# An antibody Fv against a Paenibacillus DUF5071 domain-containing protein

Target, the DUF5071 domain-containing protein from Paenibacillus: MTESNHLIPKSKFDFGAIQRLQQLDPQALIPILSELLVWLQDINWPVAIPMSKILLIVPNEIVPHVRNVLHTNDSEWIEWCLQYIVSFLPVALIRKLEPELQRIAYSPTKEEVEGESHLTAQELLQTLDNH

Starting Fv, with VH and VL each numbered sequentially: VH: DVQLQESGPSLVKPSQTLSLTCSVTGDSITSDLWSWIRKFPGNRLEYMGYVGYKGDSSYNPSLKSRISITRDTSKNQYYLDLNSVTTEDTATYYCANFYGFYWGQGTLVTVSA VL: DIVLTQSPATLSVTPGNSVSLSCRASQSVDDGLHWYQQKSHESPRLLIKFATTLESGIPSRFSGSGSGTDFTLSINSVETEDFGMYFCQQNSGEPLTFGGGTKLEIK

The two are predicted to dock like this:
């Protein structure tokens, strides 16, 4: 059975999983988005940037999973989701994350300030104001 | 049309630092991971390390105390510095992207007194 | 380190015949195994990625099979341009490693 577990990278070097994901029907990505999004926790992982592009194939469906990340305490994962997913979403979908962006921009944790996520969130909010 | 070209000295004396440059054309150096690989006499290949998307480097542990891989995004180049070389470092040195789709032509570096 | 053992070290073949080259890993590399060709005075050329996927521009007489620890590169109807060195390489674990190579030569 071609199970979804070979679709999830087994290591930071698993470009085989990336290749298989790139060839999927977009609908097949939807059940595993939360497991795929884990691979943006460190942007220096070789699979991270290719994975971010795959996740943007289904932009409506990734929004709830990104929202969940923005509610964690993992400030690096938050920053990479902002820079590599949220910044590439259509404005209408960025707007669905506005409450989380407001929290990060104006009530950041110490770690979010150190990683400059509050500035990233402020820039994204300005995009919303200009539309 | 990504192309890689190694440059640097062909002869280095023992105890000196071997320094090589890889010039990348056809793509931005920030869009991929870039590696150094060497081939010893006798056809043994060794993966030396790479520089990542944000400029952090990862090295083969066998070389970690002697190796540095860096980049200059304004010149679209990345570099190998290998300190304290011995005759055992004589090899053909290749630059390549991490997954090996693009390789330079290779440059033979001889370490000899 | 993950050791890749290639066999045979040298394989002599008459053009038109088919051959198989073996690569065995000291531990599972799943499908993170790749095959390269290197002719004299040339850079390595990627043939097969992820054990079985033919790289664009590589003739269909090349194929790869296997997973885990045992991998095979097959060349159907060898042509004179196919003679040279063949290396396997794994990227499942650090450090990344290469096999010792198989020399394919004319019989």
């Amino acid at each position: 059975m071609t199970e979804s577990n070979h679709l999830i990278p087994k290591s930071k070097f698993d470009f085989g999983a990336i290749q298989r994901l790139q060839q999927l029907d977009p609908q097949a990505l939807i059940p595993i988005l939360s497991e795929l999004l884990v691979w943006l926790q460190d942007i220096n992982w070789p699979v991270a940037i290719p994975m971010s592009k795959i996740l943007l194939i289904v932009p409506n469906e990734i929004v709830p999973h990104v929202r969940n990340v923005l509610h964690t305490n993992d400030s690096e994962w938050i920053e990479w989701c902002l820079q590599y997913i949220v910044s590439f979403l259509p404005v209408a979908l960025i707007r669905k994350l506005e409450p989380e962006l407001q929290r990060i921009a104006y009530s950041p944790t110490k770690e979010e300030v150190e990683g400059e996520s509050h500035l990233t969130a402020q820039e994204l909010l300005q995009t919303l104001d200009n539309h | 049309d990504v192309q890689l070209q190694e440059s640097g000295p062909s002869l280095v004396k023992p105890s000196q630092t071997l320094s090589l440059t890889c010039s990348v054309t056809g793509d931005s150096i920030t869009s991929d991971l870039w590696s150094w690989i060497r081939k010893f006499p006798g056809n043994r290949l060794e993966y030396m390390g790479y520089v990542g998307y944000k400029g952090d480097s990862s090295y083969n542990p066998s070389l970690k105390s002697r190796i540095s891989i860096t980049r200059d995004t304004s010149k679209n180049q990345y570099y190998l510095d290998l300190n304290s070389v011995t005759t055992e470092d004589t090899a053909t040195y290749y630059c390549a992207n991490f997954y090996g789709f693009y390789w330079g032509q290779g440059t033979l570096v001889t370490v000899s007194a | 380190d993950i050791v890749l053992t290639q066999s045979p070290a040298t394989l002599s073949v008459t053009p038109g015949n088919s051959v198989s080259l073996s690569c065995r890993a000291s531990q599972s590399v799943d499908d993170g195994l790749h095959w390269y060709q290197q002719k004299s005075h040339e850079s390595p050329r990627l043939l097969i990625k992820f054990a079985t996927t033919l790289e664009s521009g590589i003739p269909s007489r090349f194929s790869g099979s296997g997973s885990g620890t045992d991998f095979t590169l097959s060349i159907n109807s060898v042509e004179t341009e196919d003679f040279g060195m063949y290396f396997c390489q794994q990227n499942s674990g650090e450090p990344l490693t290469f096999g010792g190579g198989t020399k394919l030569e004319i019989k």

Every structure and binding outcome described here comes from computational prediction rather than measurement.

## Trial 1: VH Y53H, VH D56G and VL D30E

The starting Fv serves as the template. VH Y53 lies against target P46 and I49 and hydrogen-bonds to the P46 backbone. VH D56 hydrogen-bonds to target N44, and VL D30 grazes target K10.

Predicted binding after these substitutions is far worse than that of the template. No reliable complex emerges. Disturbing neighboring hydrogen bonds in CDR-H2 may be responsible, although the three changes cannot be separated.

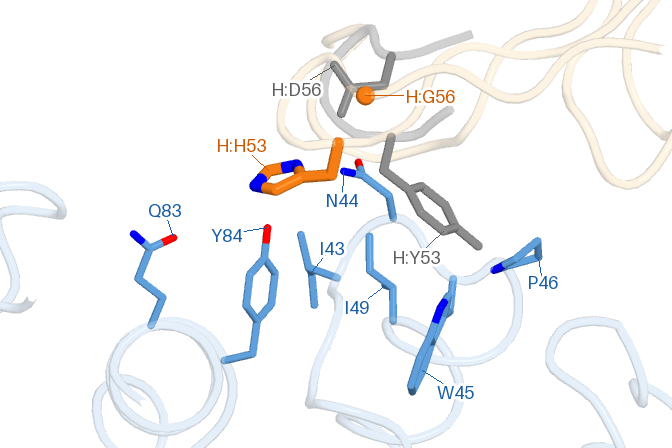
VH Y53H and D56G near target N44, P46 and I49, with old side chains gray, new ones orange and target residues blue. Dashes in these pictures mark polar contacts in a single prediction; the text follows the consensus of the predictions, so the two can differ.

## Trial 2: VH K54R and VH Y99T

VH K54 contacts target I43 and hydrogen-bonds to Y84 and, through its backbone, to N44. VH Y99 rests on target F15 and P46.

Predicted binding to the target is improved, and both substitutions enter the template. VH R54 keeps I43, reaches W80 and trades the earlier hydrogen bonds for one to Q83. VH T99 retains only F15. Arginine's broad guanidinium group suits an aromatic neighbor such as W80, which may outweigh the lost contacts, but neither change is tested alone.

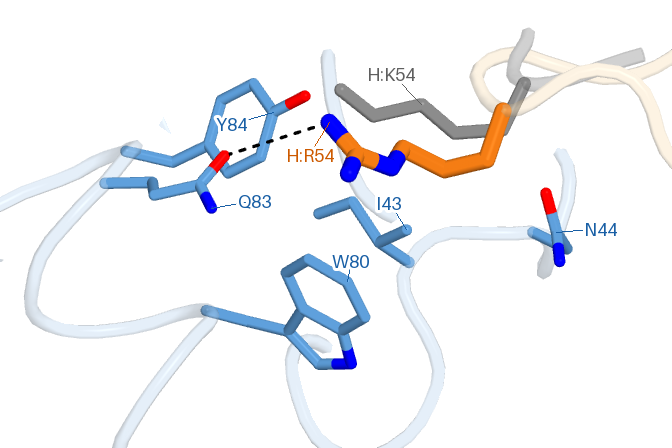
VH K54R among target I43, N44, W80, Q83 and Y84.

## Trial 3: VH S31A and VH Y53F

Each substitution removes a hydroxyl group. VH S31 lightly touches target I49, while VH Y53 contacts P46 and I49 and hydrogen-bonds to the P46 backbone.

The pair appears strongly unfavorable to predicted binding, and the Fv cannot be placed with confidence. Phenylalanine keeps the ring but cannot make the hydrogen bond, suggesting that nonpolar contact alone is insufficient here. VH S31A may also contribute.

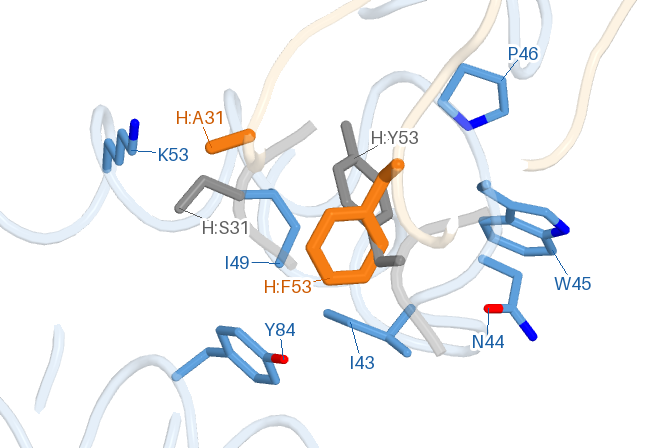
VH Y53F and S31A beside target P46, I49 and K53.

## Trial 4: VH R54P and VH F98M

VH R54 lies along target I43 and W80 and hydrogen-bonds to Q83. VH F98 sits against target F13, F15 and P46.

Modelled binding is far weaker than that of the template, with no dependable binding geometry. Proline lacks arginine's reach and constrains the loop, while methionine replaces a flat ring with a flexible chain. Either could account for the loss.

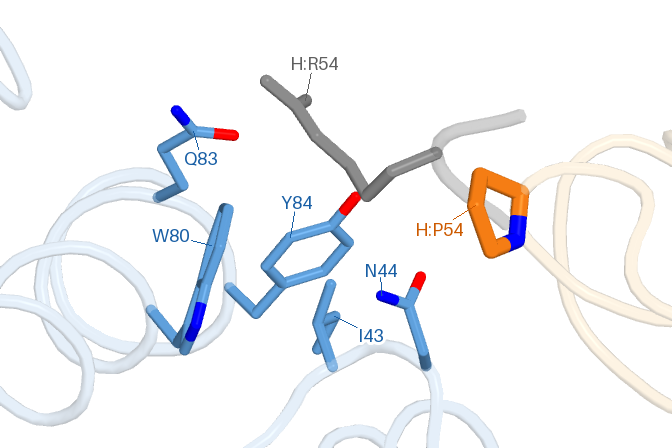
VH R54P near target I43, W80 and Q83.

## Trial 5: VH Y53R and VH R54K

VH Y53 engages target P46 and I49, and VH R54 engages I43, W80 and Q83.

Predicted binding is severely impaired, and the complex is uncertain. Lysine at VH 54 supports an interface in the starting Fv, so suspicion falls more on VH Y53R, which brings a positive charge to a largely nonpolar patch.

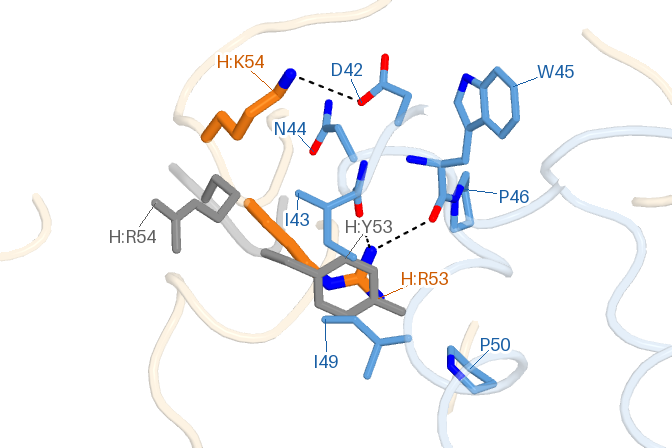
VH Y53R and R54K near target I43, N44, P46 and I49.

## Trial 6: VH S31N and VH Y50R

Both original residues make only marginal contact, VH S31 with target I49 and VH Y50 with target F13 and P46.

These substitutions seem highly unfavorable to computed binding, and no trustworthy arrangement is found. The slight original contacts do not explain so large an effect. One possibility is that arginine is poorly tolerated beside nonpolar F13 and P46.

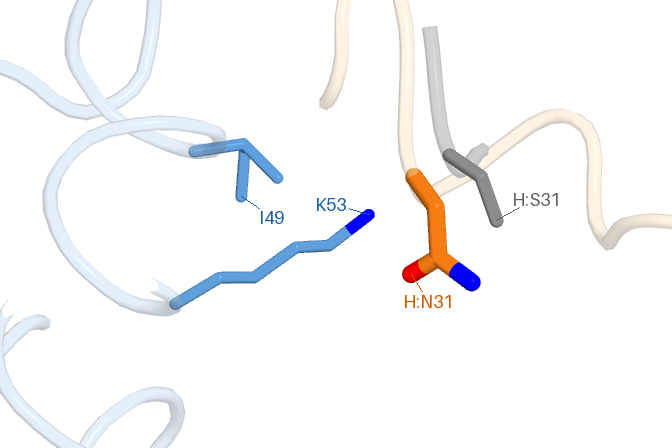
VH S31N near target I49 and K53.

## Trial 7: VH F98Y and VL N91T

VH F98 contacts target F13, F15 and P46. VL N91 brushes target F13 and F15.

Predicted binding is better than that of the template, so both substitutions are carried forward. VH Y98 keeps F15 and P46, and VL T91 only skims F13. Elsewhere, VH R54 gains a hydrogen bond to target Y84. Retaining the ring while subtly adjusting the fit may be what helps, though the local contacts show no obvious gain.

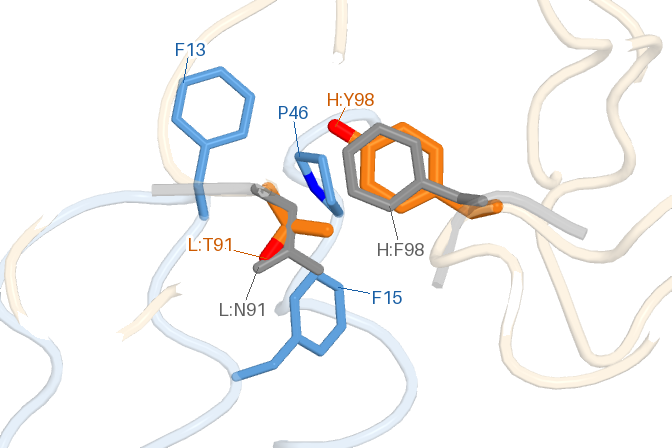
VH F98Y and VL N91T beside target F13, F15 and P46.

## Trial 8: VH D56T, VH T99V and VL D31L

VH D56 hydrogen-bonds to target N44, and VH T99 touches target F15. VL D31 forms a salt bridge with target R20 while lying near the like-charged D14.

Modelled binding is greatly impaired, leaving no credible complex. Leucine would relieve repulsion from D14 but forfeit the salt bridge, and the shorter reach of threonine's polar group may not suit N44. The individual effects remain unresolved.

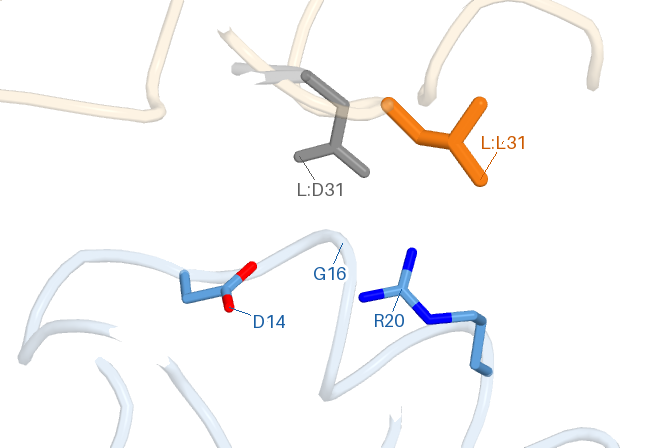
VL D31L near target D14, G16 and R20.

## Trial 9: VH L33V and VL D31Y

VH L33 rests against target P46, and VL D31 pairs with target R20 close to D14.

The combination appears very unfavorable to predicted binding, and the Fv's placement is uncertain. A second uncharged replacement for VL D31 thus accompanies a large loss, consistent with a useful salt bridge. However, the shorter valine may also weaken contact with P46.

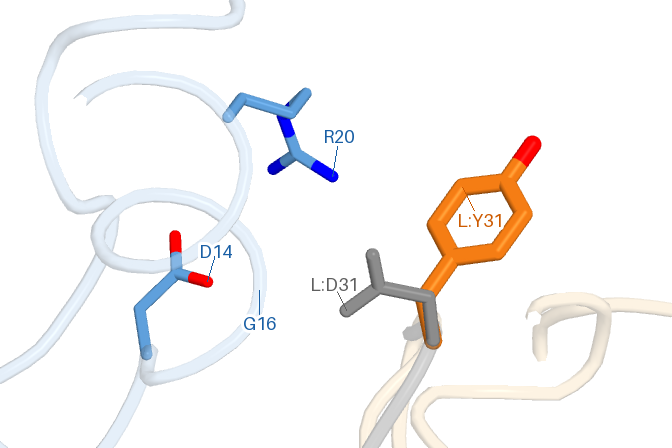
VL D31Y near target D14, G16 and R20, with the variant overlaid on the earlier design's pose.

## Trial 10: VL G93S and VL E94D

In CDR-L3, VL G93 grazes target F13 and VL E94 lies against it.

Computed binding is far worse than that of the template. Both new residues nevertheless keep these contacts. VH R54 loses its hydrogen bond to target Y84 but gains a backbone hydrogen bond to N44, and VH D56 fits more closely against N44. These modest changes do not explain the size of the decline.

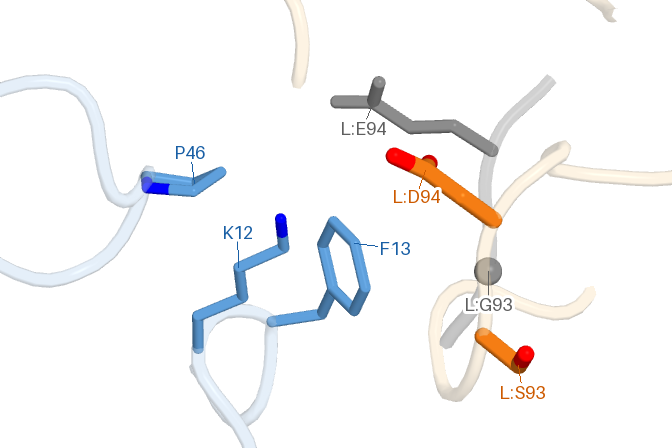
VL E94D and G93S near target K12, F13 and P46.

## Trial 11: VL T91G and VL S92E

VL T91 and S92 each make glancing contact with target F13.

Predicted binding is impaired. VL G91 still skims F13, but VL E92 places a negative charge near target D14, and VH R54 loses its hydrogen bond to Y84. Repulsion is a plausible cause, especially with VL D31 already near D14, although glycine may also loosen the loop.

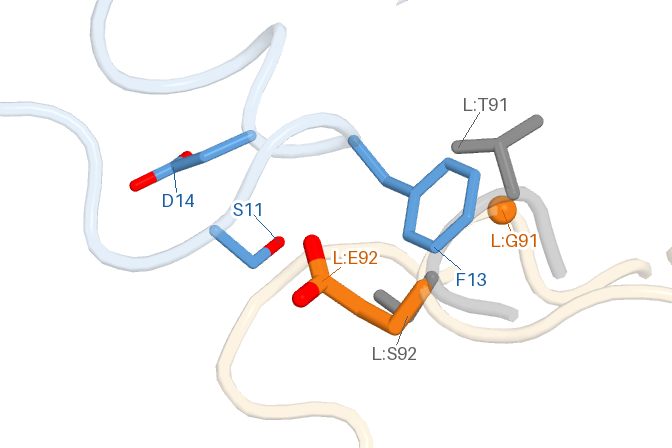
VL S92E and T91G near target S11, F13 and D14.

## Trial 12: VH R54Y and VL F50H

VH R54 contacts target I43 and W80 and hydrogen-bonds to Q83 and Y84. VL F50 covers target F15, G16 and Q19.

This pair seems unfavorable to modelled binding. VL H50 preserves the contacts of phenylalanine, whereas VH Y54 keeps only W80. The lost hydrogen bonds and I43 contact are the likelier cause, though histidine's greater polarity could matter too.

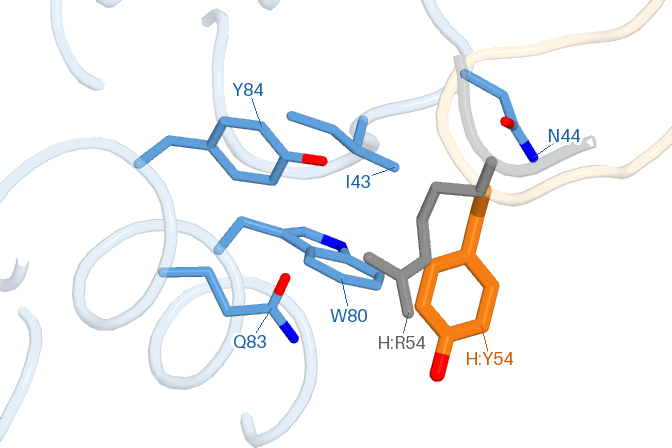
VH R54Y among target I43, W80, Q83 and Y84.

## Trial 13: VH D56L and VH Y98N

VH D56 hydrogen-bonds to target N44, and VH Y98 lies against target F15 and P46.

Predicted binding falls far below that of the template, and no convincing complex forms. Each substitution appears to mismatch its surroundings: leucine's side chain cannot hydrogen-bond to N44, and asparagine offers little nonpolar surface to F15 and P46.

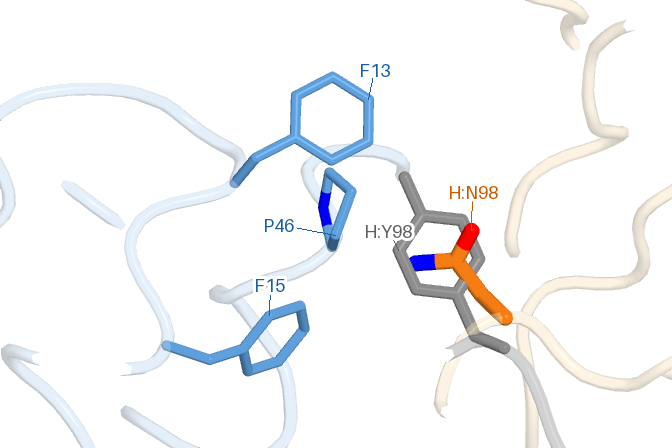
VH Y98N near target F13, F15 and P46.

## Trial 14: VH Y53G and VH Y98A

VH Y53 contacts target P46 and I49, with a hydrogen bond to the P46 backbone. VH Y98 contacts target F15 and P46.

Computed binding is sharply impaired, with no well-defined placement of the Fv. Removing both rings probably strips away much of the surface that meets P46, and neither replacement offers a compensating side-chain interaction.

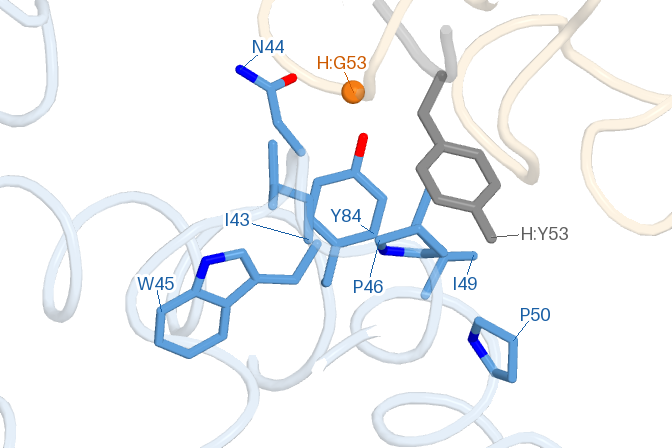
VH Y53G near target N44, P46 and I49.

## Trial 15: VH S31D, VH Y53E and VH D56N

VH S31 lightly touches target I49 and K53. VH Y53 lies against target P46 and I49 and hydrogen-bonds to the P46 backbone, while VH D56 hydrogen-bonds to N44.

Together the substitutions appear favorable to predicted binding, and all three join the template. VH E53 contacts target I43 and W80 and hydrogen-bonds to Y84 and, through its backbone, to N44. VH R54 gives up I43, Q83 and Y84 and forms a salt bridge with target E79. The backbone of VH D31 hydrogen-bonds to target K53, and VH N56 rests against N44.

Glutamate thus takes over much of the site that arginine occupied. This rearrangement may explain why it is accommodated where other replacements for VH Y53 are not, but the gain belongs to the three changes jointly.

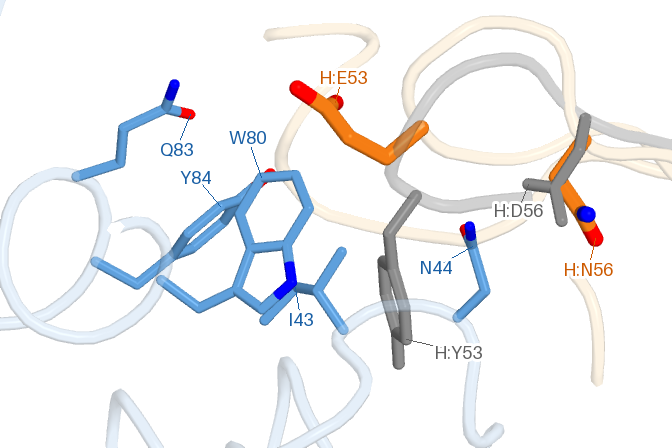
VH Y53E and D56N near target I43, N44, W80 and Y84, with the old binder overlaid on the new pose.

## Trial 16: VL F50L and VL G93T

VL F50 covers target F15, G16 and Q19, and VL G93 grazes target F13.

Predicted binding is far worse than that of the template. Neither new residue holds a stable contact, and the Fv shifts, losing the VH D31 hydrogen bond to target K53 and the VH R54 salt bridge to E79. Leucine may fit the surface around G16 less well than a flat ring, or threonine may distort a loop that favors glycine.

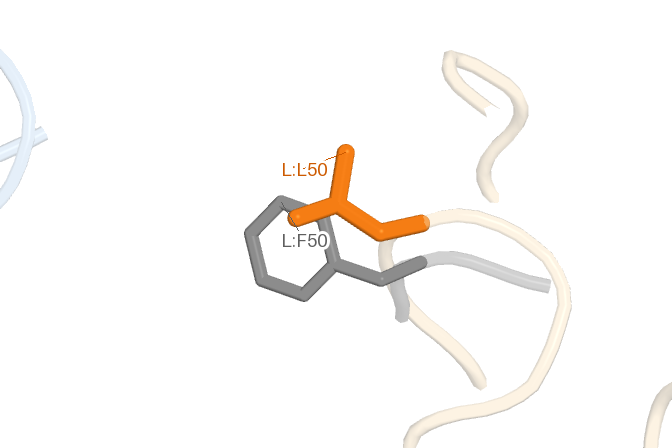
VL F50L, with the old binder overlaid on the new pose and no target residue close enough to be drawn.

## The final design

The best design is the template from trial 15, carrying VH S31D, Y53E, K54R, D56N, F98Y and Y99T with VL N91T. Its interface is confidently modelled, and its predicted binding is far better than that of the starting Fv.

Final sequence: VH: DVQLQESGPSLVKPSQTLSLTCSVTGDSITDDLWSWIRKFPGNRLEYMGYVGERGNSSYNPSLKSRISITRDTSKNQYYLDLNSVTTEDTATYYCANYTGFYWGQGTLVTVSA VL: DIVLTQSPATLSVTPGNSVSLSCRASQSVDDGLHWYQQKSHESPRLLIKFATTLESGIPSRFSGSGSGTDFTLSINSVETEDFGMYFCQQTSGEPLTFGGGTKLEIK

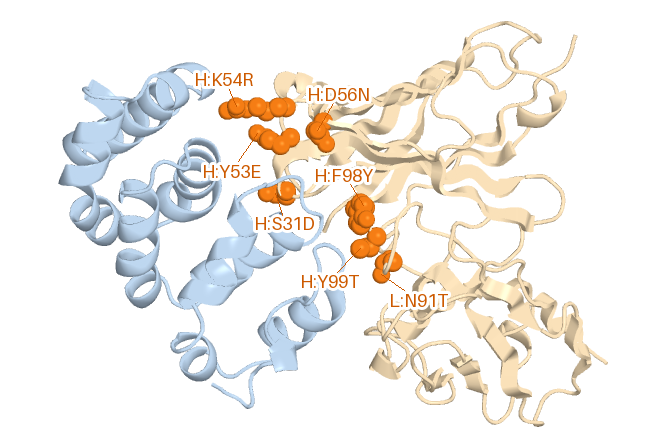
The final complex, with the target pale blue, the binder pale orange and side chains that differ from the start as orange spheres.

## What the target wants from a binder

Around target F13, F15, G16 and P46, the predictions favor close nonpolar contact, with aromatic rings at VH 98 and VL 50 and leucine at VH 33. Threonine suffices at VH 99. VL E94 lies against F13, VL T53 hydrogen-bonds to Q19, and acidic VL D31 pairs with R20.

Around target I43, N44, E79, W80 and Y84, they favor side chains that combine reach with polar ends. VH E53 hydrogen-bonds to Y84, and VH R54 lies against W80, pairs with E79 and hydrogen-bonds to the G115 backbone. Asparagine or aspartate at VH 56 suits N44. The backbones of VH T30 and D31 add hydrogen bonds to target Y84 and K53, respectively.

The predictions disfavor removing the rings at VH 98 or VL 50, neutralizing VL D31, adding negative charge near target D14 and enlarging VL G93. They also disfavor histidine, phenylalanine, arginine or glycine at VH 53, and proline or tyrosine at VH 54. Because every trial combines substitutions, these preferences are inferences, and each may depend on the neighboring residues.